Tuning a nanobody against an Archaeoglobus protein

The target is a cysteine-rich small domain-containing protein from Archaeoglobus, possibly just one domain of it. The site is a mostly helical surface mixing aromatic, aliphatic and charged residues.

Target sequence: MNPRERALVDLFAAMEGLAGPAFECTYYPCHFDGQDCSICYCPFYPCLLYRLGGEIIVSSDGRYVWSCRNCHWIHEKENVEEVLAYFSAFPRQLLVEADWSFFTKSLQEILFGEEIGFENGRAYDLTPANIQGFECEPLAEGEFLDVTIENFSITSVKRLSNPEEAEGVIIPEKSGRNLIGYLDGFVKCRF

Starting nanobody: QVQLQESGGGLVQPGGSLRLSCAASGFLSSFLLVSWVRQAPGEGREWVSSIFGGSDSTYYDDSVKGRFTIARDNVKNTLYLLMDSLKSDDTAVYYCTTKSYSGRGGEISEVWGQGTQVTVSS

Backbone model:
């Protein structure tokens, strides 16, 4: 069973009841002691959100992967319950057929209450809430990564010096920027 | 809050066609998902088709693939369901529905129309 199929199996099983800590799993605790293990394979993978603890790494065989090792979010019971409430309103057949863009938009709605920054298939390192009244400036050249995703997997990561030349999803090169928004171009907004 | 009103239902013979409309009081493109759902007498609600509010992505239940087409007119702010090759099993009340989420810690809020009856019989 491929990782995406396992993510959907985990999601659907969790809808029948949370598993809690899986003390009998050989890998427990893979994130932290007391973690909820209902969602072992994340339905949002690869979410490309640094704020949840993720990062792009190079595996031992030279492939780019989105690492969620430091992500606690999907293993906190309260957050799992929120994710389940959100998806319980959708037909399971739709969830099976939906692409990465659907799950990314869903994650943003769960975290922030509205979709921001994904209309062009591009992700941002997002912060909550009201963008009205924020100060925004163009992002500097060379601060972007151009990330190609196919079938919920990273297939390419390139340093991007000109955002208009992106072929995939654009994310900031480094976590910790104040706000990175893509409203009508490549801008950085302070919150 | 957005209001939804379905129309276009009626009586049709097997193999016939109908076009359902759902007029919305707000922009359909501002919702994550806008859907058609049907309910036959004595049955539970059955998802039929969905379209993303801001994109072209469309989804269909297997029982209607190839026969039904969901479409949206953002100028008229109207959702359509084009139904071809209708079967008696398609007899149901058809509802237009949207979903909104009030943010972290919030609830799923669903808006439903009143429904339009589709009857397929010889």
């Amino acid at each position: 069973m491929n990782p995406r199929e396992r993510a959907l199996v985990d999601l659907f099983a969790a809808m029948e009841g949370l598993a809690g800590p899986a003390f009998e799993c050989t890998y427990y605790p893979c994130h932290f002691d007391g973690q909820d293990c209902s969602i072992c394979y994340c339905p949002f993978y690869p979410c490309l959100l640094y704020r949840l603890g993720g990062e792009i790494i190079v595996s031992s065989d030279g492939r780019y992967v989105w690492s969620c090792r430091n992500c606690h979010w999907i293993h906190e019971k309260e957050n799992v319950e929120e994710v389940l409430a959100y998806f319980s309103a959708f037909p399971r057949q739709l969830l099976v057929e939906a692409d990465w863009s659907f799950f990314t938009k869903s994650l943003q709605e769960i975290l922030f209450g509205e979709e921001i920054g994904f209309e062009n298939g591009r992700a941002y390192d997002l912060t909550p809430a009201n963008i009205q009244g924020f100060e925004c400036e163009p992002l500097a050249e060379g601060e972007f990564l151009d990330v190609t995703i196919e079938n919920f997997s990273i297939t390419s990561v390139k340093r991007l010096s000109n955002p208009e030349e992106a072929e995939g999803v654009i994310i900031p090169e480094k976590s910790g920027r104040n706000l990175i928004g893509y409203l009508d171009g490549f801008v950085k907004c302070r919150f | 809050q957005v209001q939804l009103q379905e129309s276009g239902g009626g009586l049709v013979q097997p193999g016939g066609s109908l076009r359902l409309s759902c007029a919305a009081s707000g922009f359909l493109s501002s919702f994550l998902l806008v859907s058609w759902v049907r309910q036959a007498p004595g049955e539970g609600r059955e998802w039929v088709s969905s379209i993303f509010g801001g994109s072209d992505s469309t989804y269909y239940d297997d029982s209607v693939k190839g026969r039904f087409t969901i479409a949206r007119d953002n100028v008229k702010n109207t959702l359509y369901l084009l139904m071809d090759s209708l079967k008696s099993d398609d007899t149901a009340v058809y509802y237009c529905t949207t979903k909104s989420y009030s943010g972290r810690g919030g609830e799923i809020s669903e808006v439903w129309g009143q429904g339009t009856q589709v009857t397929v019989s010889s």

All structures and outcomes here are computed, not measured, and real binding may differ. Numbering is sequential along each chain, not by an antibody scheme. Every mutation is in the binder and is made on the working design, the best so far.

Initially, the binder's CDR1 loop meets target Y86 and F90, CDR2 covers target L94 and F102, and CDR3 reaches target E82 and A89. Framework residues also contribute, around target Q93.

Trial 1. Problem: What do Y59A, S100N and R104L do? Solution: Predicted affinity is lower. Binder Y59 loses the ring that rests against target L94, E97 and A98, while leucine cannot replace binder R104's salt bridge to target E82. Either loss could matter, but the variant's placement is uncertain.

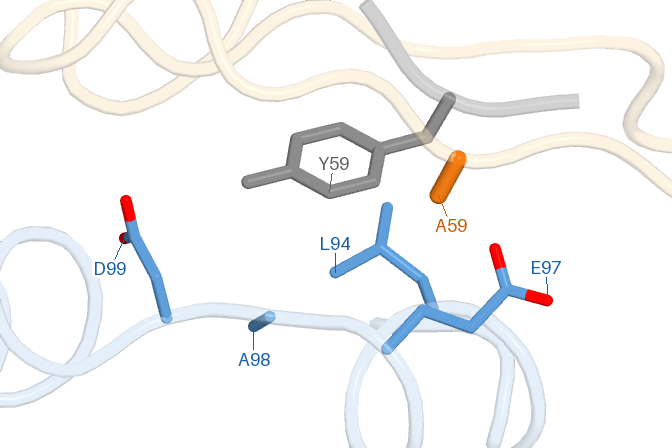
Y59A near target L94, E97 and A98, with the old side chain gray, the new one orange and target residues blue. Throughout, dashed lines are the polar contacts of just the one model drawn; the description keeps to bonds found in a majority of the models.

Trial 2. Problem: How does CDR3 take S100R, G103F and G105R? Solution: Predicted binding is weaker. Both binder glycines originally graze target E82. No reliable arrangement emerges for the variant, though large side chains might crowd or stiffen the loop.

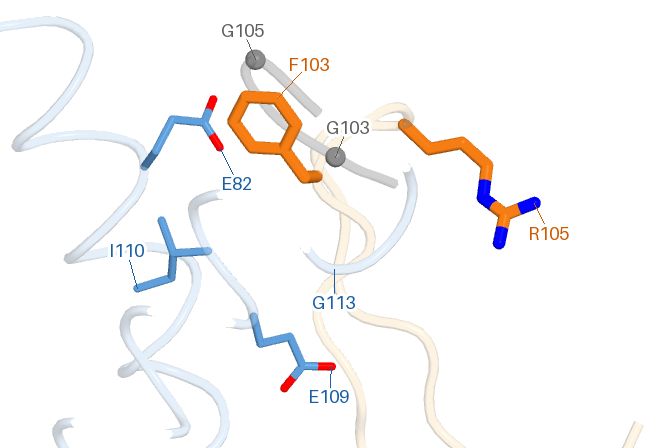
G103F and G105R with target E82, E109 and I110.

Trial 3. Problem: What follows from L32F with E110L? Solution: The pair is expected to reduce affinity. Binder L32 nestles against target Y86 and F90, whereas binder E110 has no lasting partner. Phenylalanine may be too bulky there, but its contacts cannot be assigned.

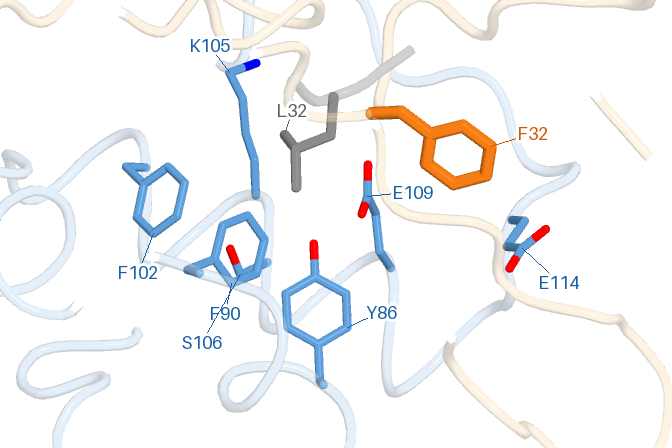
L32F beside target Y86 and F90.

Trial 4. Problem: How do G105K and E110V fare? Solution: The variant is expected to be a weaker binder. Lysine near target E82 might seem attractive, yet no dependable complex results. The original contacts, faint at most, do not explain this.

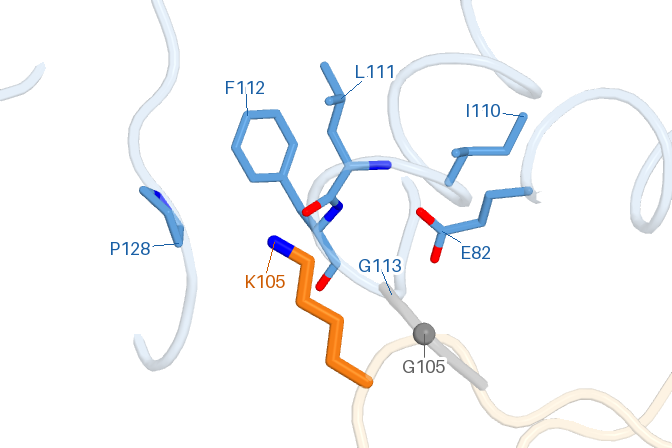
G105K overlaid on the working design's pose, near target E82 and I110.

Trial 5. Problem: What happens with S55W, Y101R and R104S? Solution: Predicted affinity is higher, and this becomes the working design. Binder W55 lies against target K105, which serine only brushes; a broad ring plausibly suits lysine's long hydrocarbon stem. Binder R101 turns a hydrogen bond with target E82 into a salt bridge and stays against target Y86, while R104S gives up bonds to target N79 and E82. The nanobody also shifts, and no mutation can take sole credit.

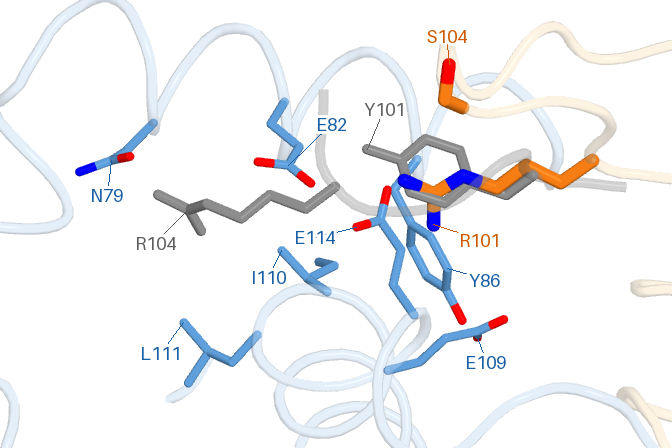
Y101R and R104S with target N79, E82 and Y86.

Trial 6. Problem: What is the effect of G53A and R101H? Solution: Predicted binding is much weaker. Histidine, shorter and mostly neutral, is unlikely to keep binder R101's salt bridge to target E82. Binder G53 has no steady contact but may help CDR2 turn. The new geometry is unresolved.

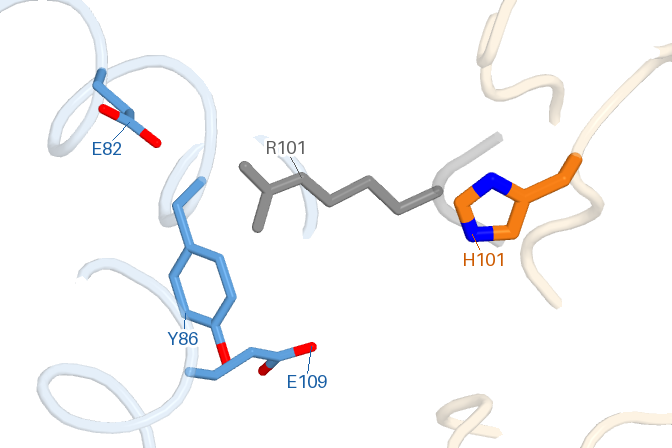
R101H overlaid on the working design's pose, with target E82, Y86 and E109.

Trial 7. Problem: What if CDR2 receives F52M and W55Q? Solution: Predicted affinity is far lower. Binder F52 touches target F90 and F102, and binder W55 touches target K105. Trading both rings for flexible chains may loosen this patch, and the variant has no convincing fit.

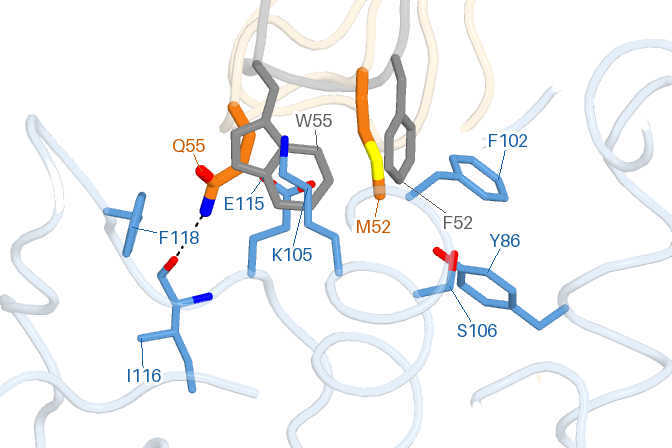
W55Q and F52M near target F102 and K105.

Trial 8. Problem: Where do L33A and W55S lead? Solution: They are expected to reduce affinity sharply. Shortening these side chains probably removes binder L33's contact with target F90 and L94, along with the cover over target K105. The nanobody can no longer be placed reliably.

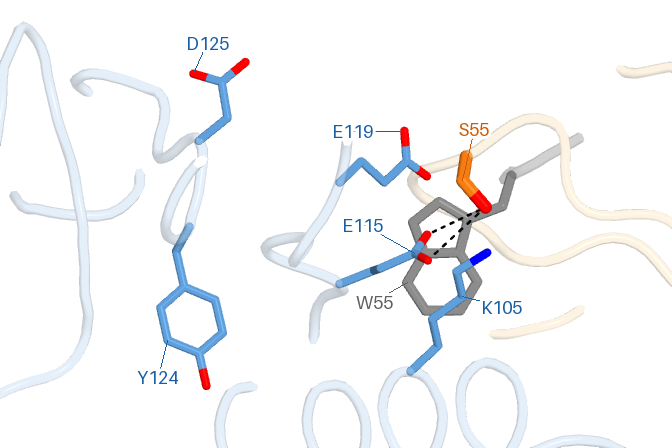
W55S with target K105 and E115.

Trial 9. Problem: How about F52L with G54S? Solution: Predicted binding is stronger, so both enter the working design. Binder L52 retains contact with target F102 but not F90, and binder S54 finds no steady partner. Elsewhere, binder Y60 and D62 gain hydrogen bonds to target Q93, binder Y59 trades target F102 for E97, and binder W47 leaves target L94. The benefit may come from this wider resettling.

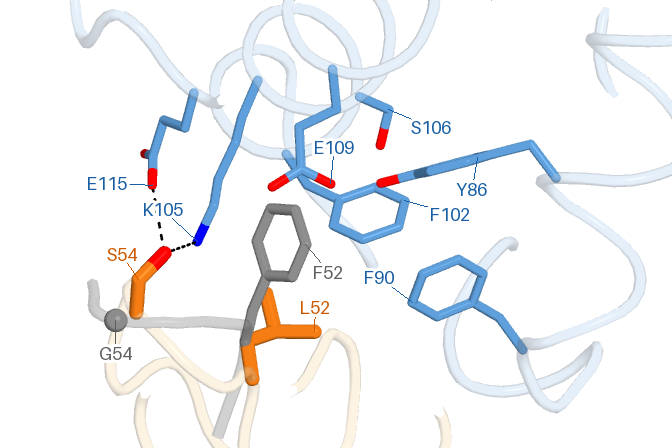
F52L and G54S with target F90, F102 and K105.

Trial 10. Problem: What do L33I, Y59F and R101T change? Solution: Predicted affinity is about the same, and the working design stays. Binder I33 still meets target F90, and binder F59 keeps target L94, E97 and A98, suggesting that the ring matters more than the hydroxyl. Binder T101 exchanges arginine's contacts with target E82, Y86 and E109 for a hydrogen bond to target E114.

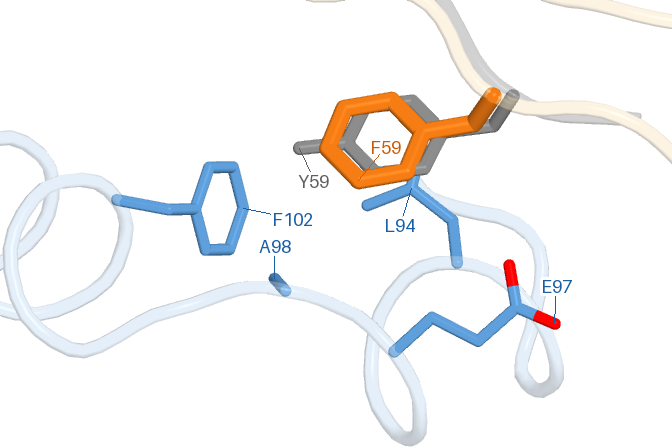
Y59F beside target L94, E97 and A98.

Trial 11. Problem: What results from S50W and R101L? Solution: A much weaker binder is expected. Binder S50 sits just within reach of target P91 and L94, where tryptophan may not fit. Leucine also cannot make binder R101's polar bonds to target E82 and the E109 backbone. No trustworthy structure separates these explanations.

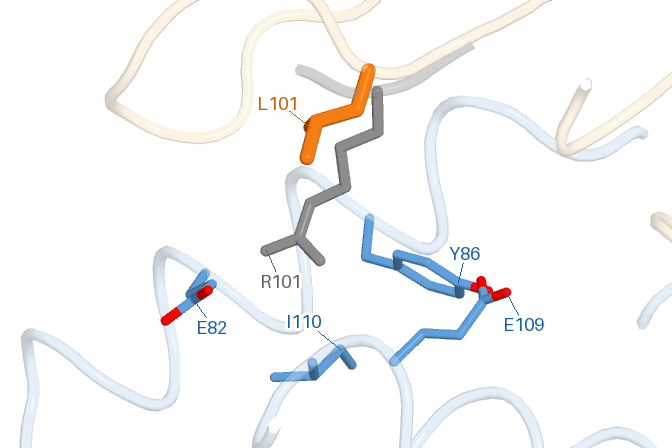
R101L superimposed on the working design's pose, with target E82, Y86 and E109.

Trial 12. Problem: How do L32E, L52T and G105S compare? Solution: Predicted binding is far weaker, with no clear docking position. The binder leucines contact target Y86 and F102, aromatic surfaces that probably suit polar replacements poorly. Serine might also disturb binder G105's backbone hydrogen bond to target E82.

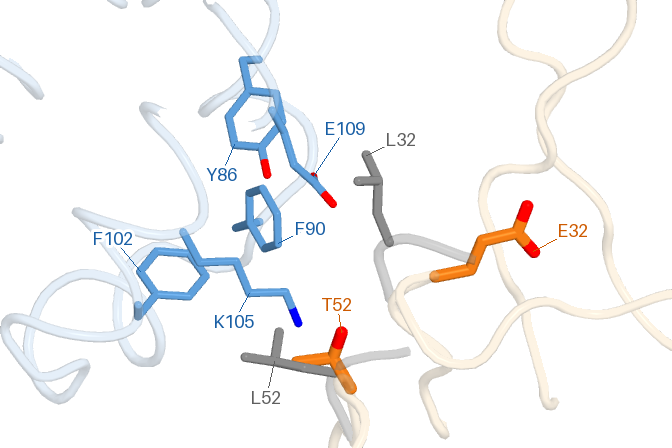
L52T and L32E overlaid on the working design's pose, near target Y86 and F102.

Trial 13. Problem: What comes of L52M, W55Y and R101H? Solution: Together they are expected to reduce affinity greatly. They alter the partners of target F102, K105 and E82 at once, leaving the new contacts uncertain. Binder M52 and H101 each appear in earlier losses, though never alone.

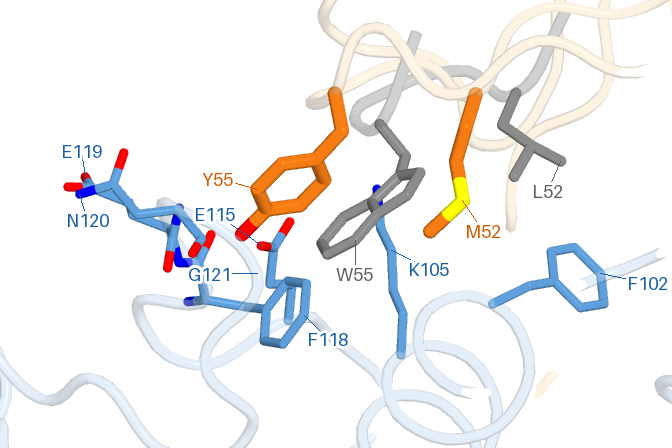
W55Y and L52M with target F102 and K105.

Trial 14. Problem: What about S50R with R101Y? Solution: Predicted affinity is much lower, and the binding mode is unclear. Tyrosine forfeits the salt bridge to target E82, but it hydrogen-bonds to that residue in the starting design. Suspicion therefore leans toward crowding by binder R50 near target P91 and L94.

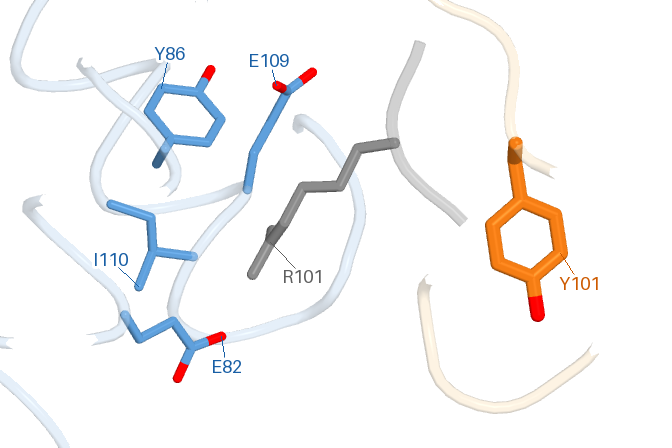
R101Y superimposed on the working design's pose, with target E82, Y86 and E109.

Trial 15. Problem: What if R101Y is paired with S104R? Solution: The pair is expected to enhance affinity and is kept. Binder Y101 replaces the salt bridge with a hydrogen bond to target E82 and lies against target Y86 and E109. Binder R104 loses serine's hydrogen bond and only skims target E82 and I110, so contacts explain the gain incompletely. The contrast with trial 14 further implicates S50R there.

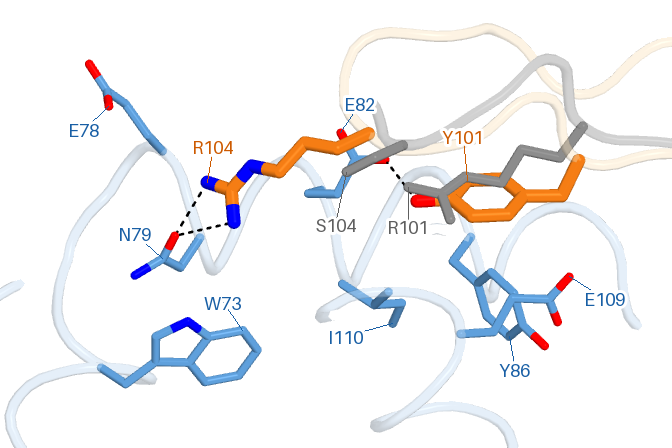
R101Y and S104R with target E82, Y86, E109 and I110.

The best design overall comes from trial 15: QVQLQESGGGLVQPGGSLRLSCAASGFLSSFLLVSWVRQAPGEGREWVSSILGSWDSTYYDDSVKGRFTIARDNVKNTLYLLMDSLKSDDTAVYYCTTKSYSGRGGEISEVWGQGTQVTVSS

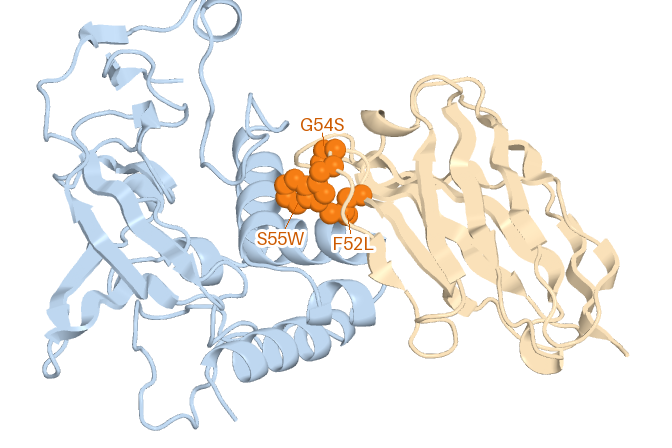
The final complex, with the target pale blue, the binder pale orange and side chains that differ from the start as orange spheres.

This design differs from the start by F52L, G54S and S55W, since binder positions 101 and 104 return to their original residues. Its predicted binding is far stronger than the start's, and confidence in the modelled interface is moderate.

The predictions favor aliphatic side chains at binder positions 32, 33 and 52 against target Y86, F90 and F102. They favor aromatic rings around that core: binder W55 over target S101, F102 and K105, tyrosine or phenylalanine at binder 59 beside target L94, and binder Y101 at target E82 and Y86. Polar links complete the interface, from binder S54 to target K105, binder Y60 and D62 to target Q93, binder K65 to target E97, and binder K99 to the target A89 backbone. Although mutations are only tested in combination, the predictions argue against bulk at binder 50, polar residues at 32 and 52, truncation at 33, 55 or 59, and replacing binder G105.